# Mutating a minibinder against ComFB

The target is competence protein ComFB from Bacillota, or possibly one domain of it.

Target sequence: MKNRLYKNVMEDLVEFRFDEIQSTLDCCTCEHCRNDIIAYALNLLPQKYVVSDKGAVYSKITMVGAQHSSDIMAALTKGAEIVKKSPRH

Starting binder sequence: NLPPDSPAYASALADLMLRALRPLRAAGFEFTVGIERDPESAREIIRILDENGLGDEFRRFARSDAEMREFFLVLRLAQSDVERWKDQ

Structure prediction before any mutation:
Amino acid sequence: MKNRLYKNVMEDLVEFRFDEIQSTLDCCTCEHCRNDIIAYALNLLPQKYVVSDKGAVYSKITMVGAQHSSDIMAALTKGAEIVKKSPRH
Amino acid sequence: NLPPDSPAYASALADLMLRALRPLRAAGFEFTVGIERDPESAREIIRILDENGLGDEFRRFARSDAEMREFFLVLRLAQSDVERWKDQ
Repeated sequence: MKNRLYKNVMEDLVEFRFDEIQSTLDCCTCEHCRNDIIAYALNLLPQKYVVSDKGAVYSKITMVGAQHSSDIMAALTKGAEIVKKSPRH
Repeated sequence: NLPPDSPAYASALADLMLRALRPLRAAGFEFTVGIERDPESAREIIRILDENGLGDEFRRFARSDAEMREFFLVLRLAQSDVERWKDQ
């Protein structure tokens, strides 16, 4: 079921940052590798669950700042290094 | 004129963004990667907001190029949030 009321807004932010930097990552970015990198990064980052459209937008407003962006970029870079050494495809 | 770091500012901005997404979707506007840095897209968004009575409120939040770019970035990220509730 894709229409649950709660969601972790970190998923949207990490996916956005991955798409922004994927051309600079020195690893495979096919669909399988993309999912592995994102999952690895999500497990390094704090979760932020919300249950409403306003809560989601509010959280995104507060989390696009430089510090949160730096944390997400570092997690994605670590994920890319791991996946580069052991791709599943 | 709320302080940008205050919860009231973020709450008011979230309300504006939720109200802005519907007319943008109705106009067929497509959010793409890097849209926050595209002057033509910025002018189109602003025109749509003005046509829907949201321009004055938008200008209270986006008084500089940096604030405008952040507004459009968050708006791009928020579009999926609005669509999700329609599928319940």

Every structure and binding outcome here comes from a computed prediction, not a measurement.

## The contact faces of binder helices 1 and 4

Q: In step 1, the starting binder is the parent, meaning the best design so far. What does the helix 4 mutation A78W do?

A: Predicted affinity is lower, so the parent stays. Binder A78 only grazes target V57 and K60, and the tryptophan variant cannot be placed reliably on the target. Light contact need not mean spare room, and the large indole ring probably does not fit.

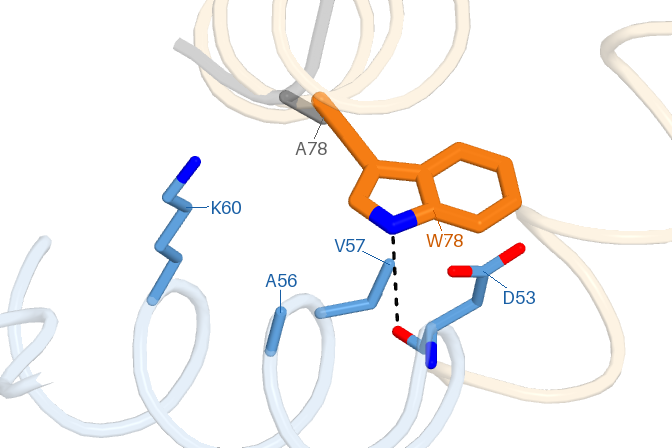
A78W near target D53, A56, V57 and K60, with the old side chain gray, the new one orange and target residues blue. In every panel, a dashed line is a polar contact in that particular model; a bond that most other predictions lack is treated as absent in the text.

Q: Step 2 combines D15Y in helix 1 with V74F and D81S in helix 4. How does it compare?

A: It has lower predicted affinity and is dropped. In the parent, D15 forms a salt bridge with target K54, D81 forms bridges with target K7 and K60, and V74 rests against target K60, I61 and V64. The variant's pose is uncertain. Lost charge pairs or added aromatic bulk could be responsible.

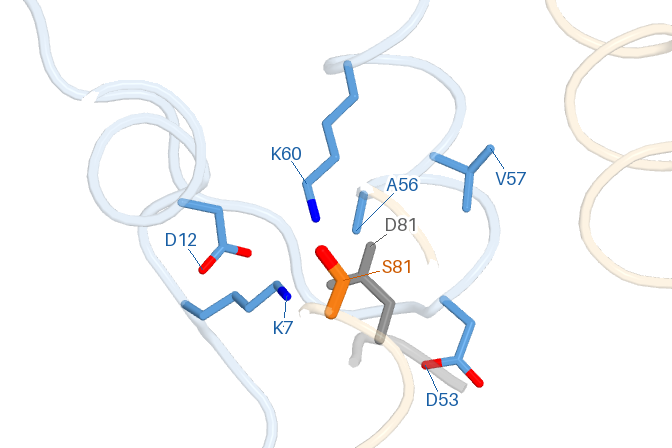
D81S, with the variant laid onto the parent's pose, near target K7, D12 and K60.

Q: What follows from A14D, in helix 1, in step 3?

A: Predicted affinity falls, and alanine is retained. Binder A14 nestles against target K54, V57 and Y58, whereas no dependable pose emerges with aspartate. Despite the nearby lysine, taking a carboxylate out of water and pressing it against valine and tyrosine is likely to be costly.

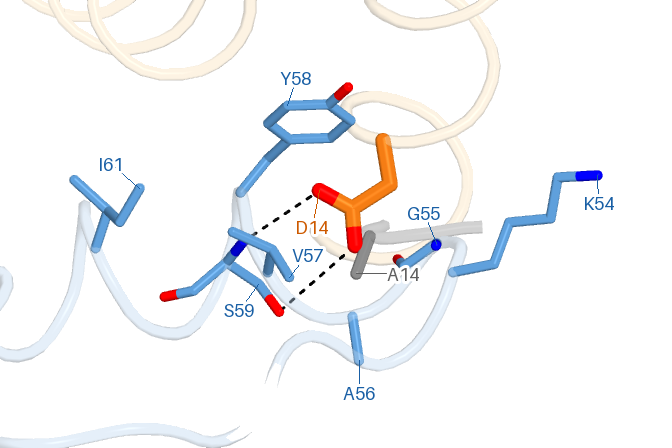
A14D among target residues including K54, V57, Y58 and I61.

Q: Step 4 makes L13F in helix 1, R37E in a loop and W85Q in helix 4. What is the result?

A: The parent stands, as predicted affinity is lower. Binder L13 lies against target I61, binder R37 brushes target E20, and binder W85 both touches and hydrogen-bonds to target D53. The new contacts are unclear. Crowding at position 13, repulsion at 37 and loss of the ring at 85 are all plausible causes.

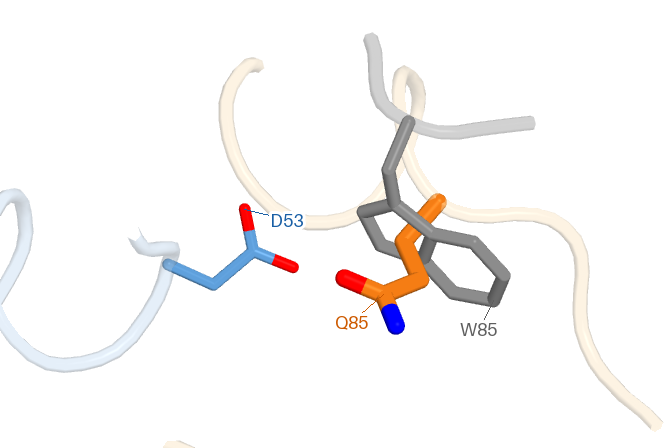
W85Q beside target D53.

Q: How do V74L and D81S in helix 4, with D87N in the tail, fare in step 5?

A: Predicted affinity is about the same, and the parent is kept. Leucine preserves the hydrophobic character of binder V74, and binder D87 has no steady partner to lose. Serine cannot keep the salt bridges to target K7 and K60, which hints that they contribute little. Without a trustworthy pose, however, compensation among the mutations cannot be excluded.

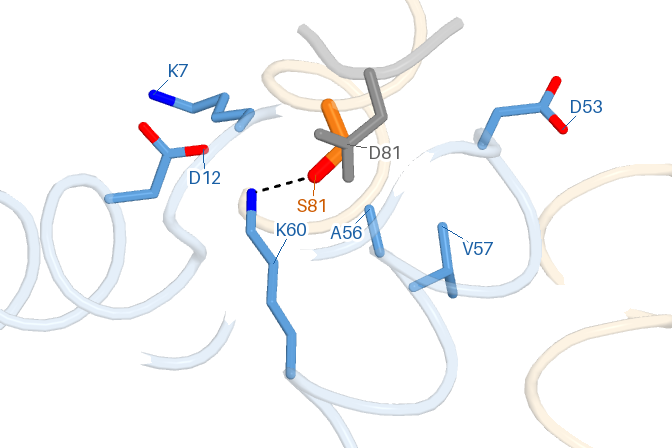
D81S with target K7, D12, A56 and K60.

Q: Step 6 tries L77F in helix 4. Which way does the prediction move?

A: It moves toward lower affinity, so leucine stays. Binder L77 leans on target F16 and has a backbone hydrogen bond with target K60. The phenylalanine variant has no well-defined placement. Both side chains are hydrophobic, so shape is the likelier problem: a rigid ring may not fit where a branched chain does.

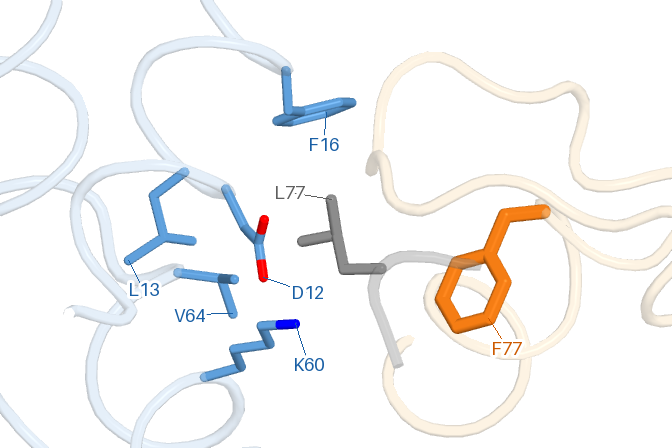
L77F, with the variant laid onto the parent's pose, near target D12, L13, F16, K60 and V64.

## Helix 1 beside target K54 and Y58

Q: What happens with A14G in step 7?

A: Glycine gives lower predicted affinity and is not kept. It removes the methyl group that meets target K54, V57 and Y58, and the modelled pose is uncertain. Glycine also tends to destabilize helices. Together with A14D, this suggests that the position suits a small, nonpolar residue that readily forms a helix.

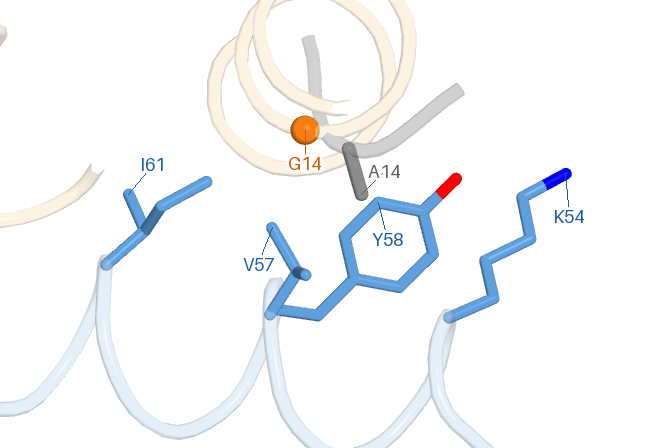
A14G facing target K54, V57, Y58 and I61.

Q: Step 8 makes A10I, one turn earlier on the helix. What is its effect?

A: Predicted affinity is higher, and this variant becomes the parent. Binder A10 touches only target Y58, while isoleucine also reaches target I61 and T62. Nearby, binder S11 gains packing against Y58, although binder A14 loses its contact with target K54. The larger side chain probably helps by covering nonpolar surface that alanine leaves exposed.

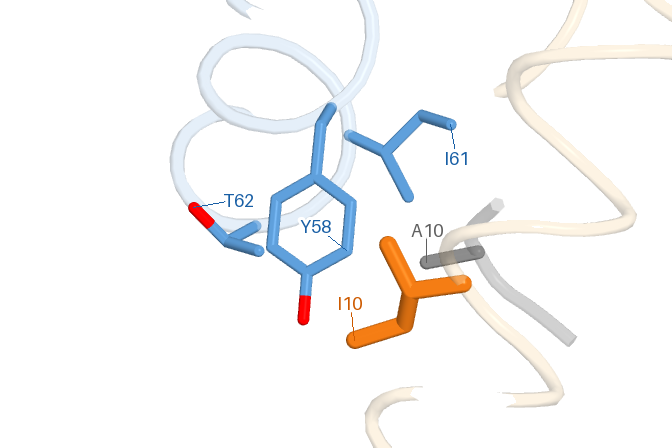
A10I with target Y58, I61 and T62.

Q: How does the new parent respond to D15M in step 9?

A: Predicted affinity is far lower, so aspartate remains. Binder D15 lies against target K54 and forms a salt bridge with it. Neutral methionine cannot pair with that charge, and the variant lacks a reliable pose. Losing an acid near K54 may matter, though the contacts alone do not explain so large a drop.

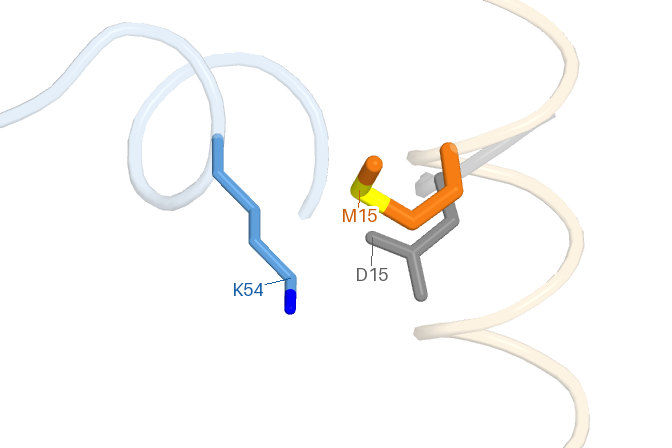
D15M beside target K54.

## Helix 4 beside target F16 and E20

Q: Step 10 introduces L73R. What does it do?

A: Predicted affinity is far higher, and R73 joins I10 in the parent. Binder L73 contacts target F16 and V64. Arginine keeps the F16 contact and adds a salt bridge to target E20, despite the like charge of target R17 nearby. Its hydrocarbon stem and charged tip appear to suit a ring next to an acid.

Elsewhere, binder A78 and D81 settle against target V57, and binder R84 hydrogen-bonds to the backbone of target L5. The bridge from binder D15 to target K54 disappears, so that pair is not needed in every design.

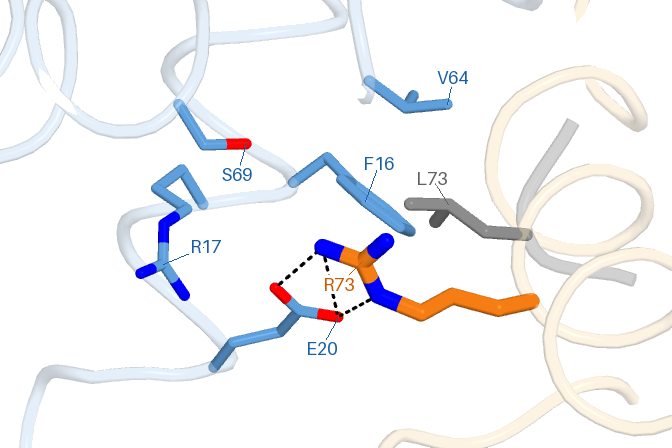
L73R with target F16, R17, E20 and V64.

Q: What about R76W, a turn further along, in step 11?

A: This variant has far lower predicted affinity and is discarded. In the parent, R76 touches target F16 and forms a salt bridge with target E20. Tryptophan retains only the F16 contact, while binder L77 and D81 lose packing against target D12 and V57, respectively. An aromatic ring seems a poor substitute for the charge pair.

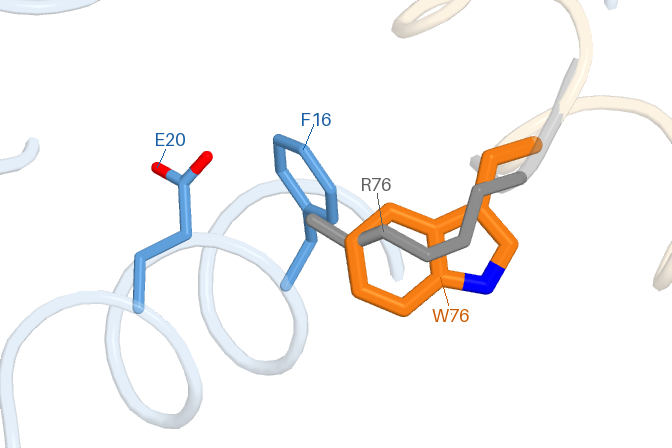
R76W beside target F16 and E20.

## Along the target helix from D53 to V64

Q: Step 12 combines S11E and A14E in helix 1 with S80Y in helix 4. How does it fare?

A: Predicted affinity drops steeply, leaving the parent in place. Binder S11 hydrogen-bonds to target K54 and touches Y58, binder A14 sits against target V57 and Y58, and binder S80 skims target K7, D12 and K60. No convincing pose is found for the variant. A14E is a suspect because it echoes A14D, but its effect is not isolated.

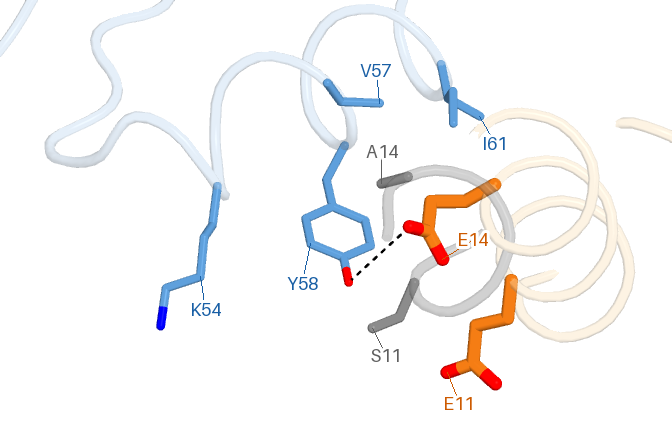
A14E and S11E near target K54, V57, Y58 and I61.

Q: What does V74L do on its own in step 13?

A: Predicted affinity hardly changes, so valine stays. In this parent, V74 makes only glancing contact with target I61 and V64. Leucine packs against V64, but binder L77 loses contact with target D12, and binder R84 loses its hydrogen bond to target L5. The gain and the losses may cancel.

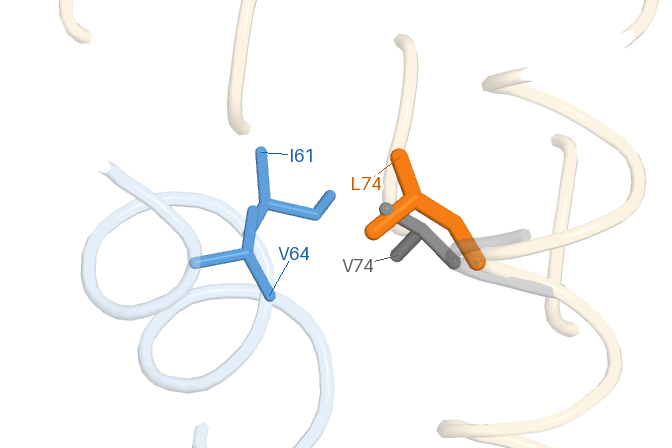
V74L beside target I61 and V64.

Q: Step 14 makes D81V in helix 4. What is the outcome?

A: The variant is about level with the parent in predicted affinity and is not adopted. Valine gives up the salt bridges to target K7 and K60 and touches target D53 instead. It also removes a negative charge near target D12, and the bridge from binder D15 to target K54 returns. As step 5 hints, salt bridges amid mixed charges may bring little net benefit.

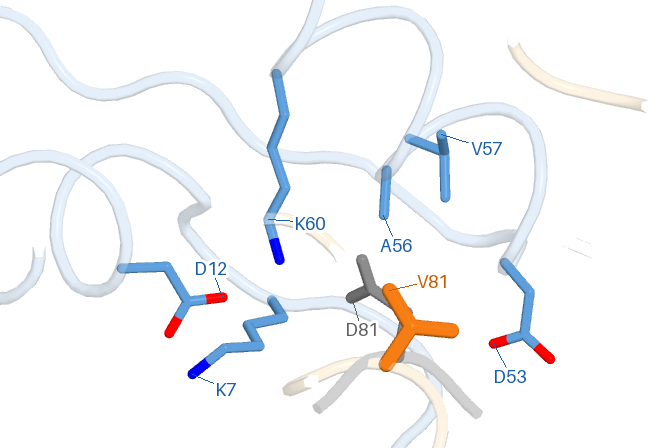
D81V with target K7, D12, D53, V57 and K60.

Q: How does I10W, in helix 1, compare in step 15?

A: Predicted affinity is lower, and isoleucine is retained. Both side chains meet target Y58, I61 and T62, and binder V74 even gains packing against I61, so the contacts do not explain the decline. With alanine and tryptophan both behind isoleucine, an intermediate size may fit best.

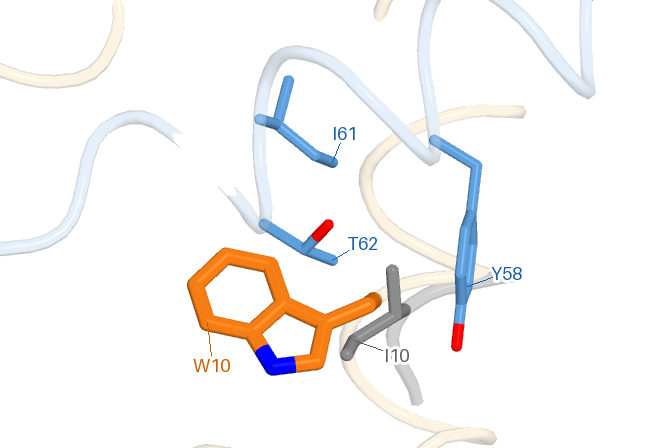
I10W with target Y58, I61 and T62.

Q: Step 16 brings together L13E and A14Q in helix 1 and R73Q in helix 4. What results?

A: Predicted affinity is far lower, and the parent stays. The binder shifts on the target. Its position 13 loses target I61 and finds no steady partner, while its position 14 moves from target V57 and Y58 to I61 and T62, which binder I10 no longer reaches. Binder Q73 still touches target F16, but a hydrogen bond replaces the salt bridge to target E20. Disturbed packing and the lost charge could both contribute.

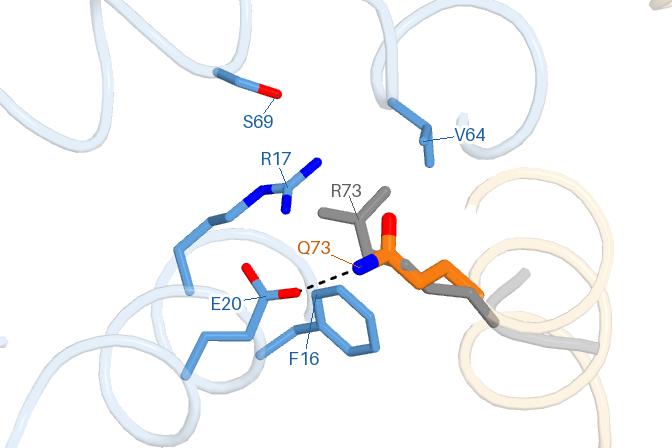
R73Q near target F16, R17, E20 and V64.

## The start of helix 1 and the end of helix 4

Q: What comes of S11D in helix 1, with R84H and W85F in helix 4, in step 17?

A: Predicted affinity is higher, and all three mutations pass into the parent. Binder D11 turns a hydrogen bond with target K54 into a salt bridge and still touches target Y58.

Binder R84 has a salt bridge to target D53 and a hydrogen bond to target L5, but sits near the positive target K7. The mostly neutral histidine instead rests against K7 and makes backbone-mediated hydrogen bonds with target N3, R4 and Y6.

Binder W85 contacts only target D53, whereas phenylalanine lodges among target L5, Y6, K7, V51, S52 and D53. The smaller side chains may fit these target loops more closely, but no single mutation can take the credit.

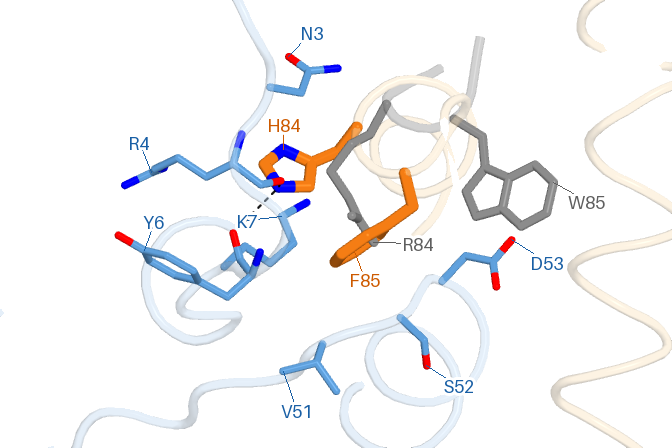
W85F and R84H with target N3, R4, Y6, K7, V51, S52 and D53.

Q: Step 18 makes D11E. What does the longer side chain do?

A: Predicted affinity is essentially unchanged, and aspartate is kept. Glutamate preserves the salt bridge to target K54 and the contact with target Y58. It adds packing against K54 as binder A14 loses its own. Either acid appears able to reach this flexible lysine.

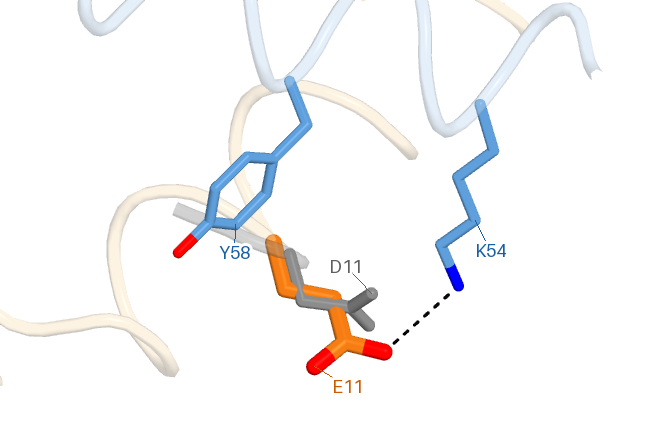
D11E beside target K54 and Y58.

## The whole interface

The best design carries A10I, S11D, L73R, R84H and W85F. Its predicted affinity is far higher than that of the starting binder, and its interface is modelled with confidence.

Final binder sequence: NLPPDSPAYIDALADLMLRALRPLRAAGFEFTVGIERDPESAREIIRILDENGLGDEFRRFARSDAEMREFFRVLRLAQSDVEHFKDQ

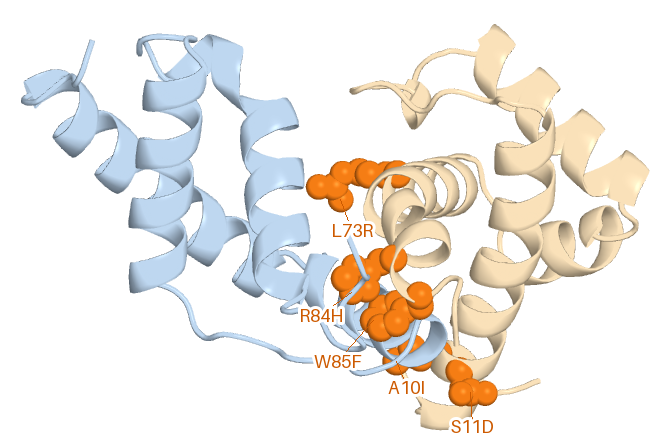
The final complex, with the target pale blue, the binder pale orange and the side chains that differ from the start as orange spheres.

On binder helix 1, the predictions favor a nonpolar face against target V57, Y58 and I61. It has a medium-sized branched residue at 10 and alanine at 14, supported by binder L13, M17 and L18. Near target K54, either acid serves at 11, and aspartate is preferred to methionine at 15.

On helix 4, they favor arginines at 73 and 76, each touching target F16 and pairing with target E20, along with leucine at 77 and alanine at 78. Histidine at 84 and phenylalanine at 85 suit the target's loops, although their benefit is seen only together with S11D. Positions 74 and 81 are more forgiving, accepting leucine and valine, respectively.

The predictions argue against acids or glycine at binder position 14, bulky rings at 10, 77 or 78, and trading the charge at 76 for an aromatic side chain.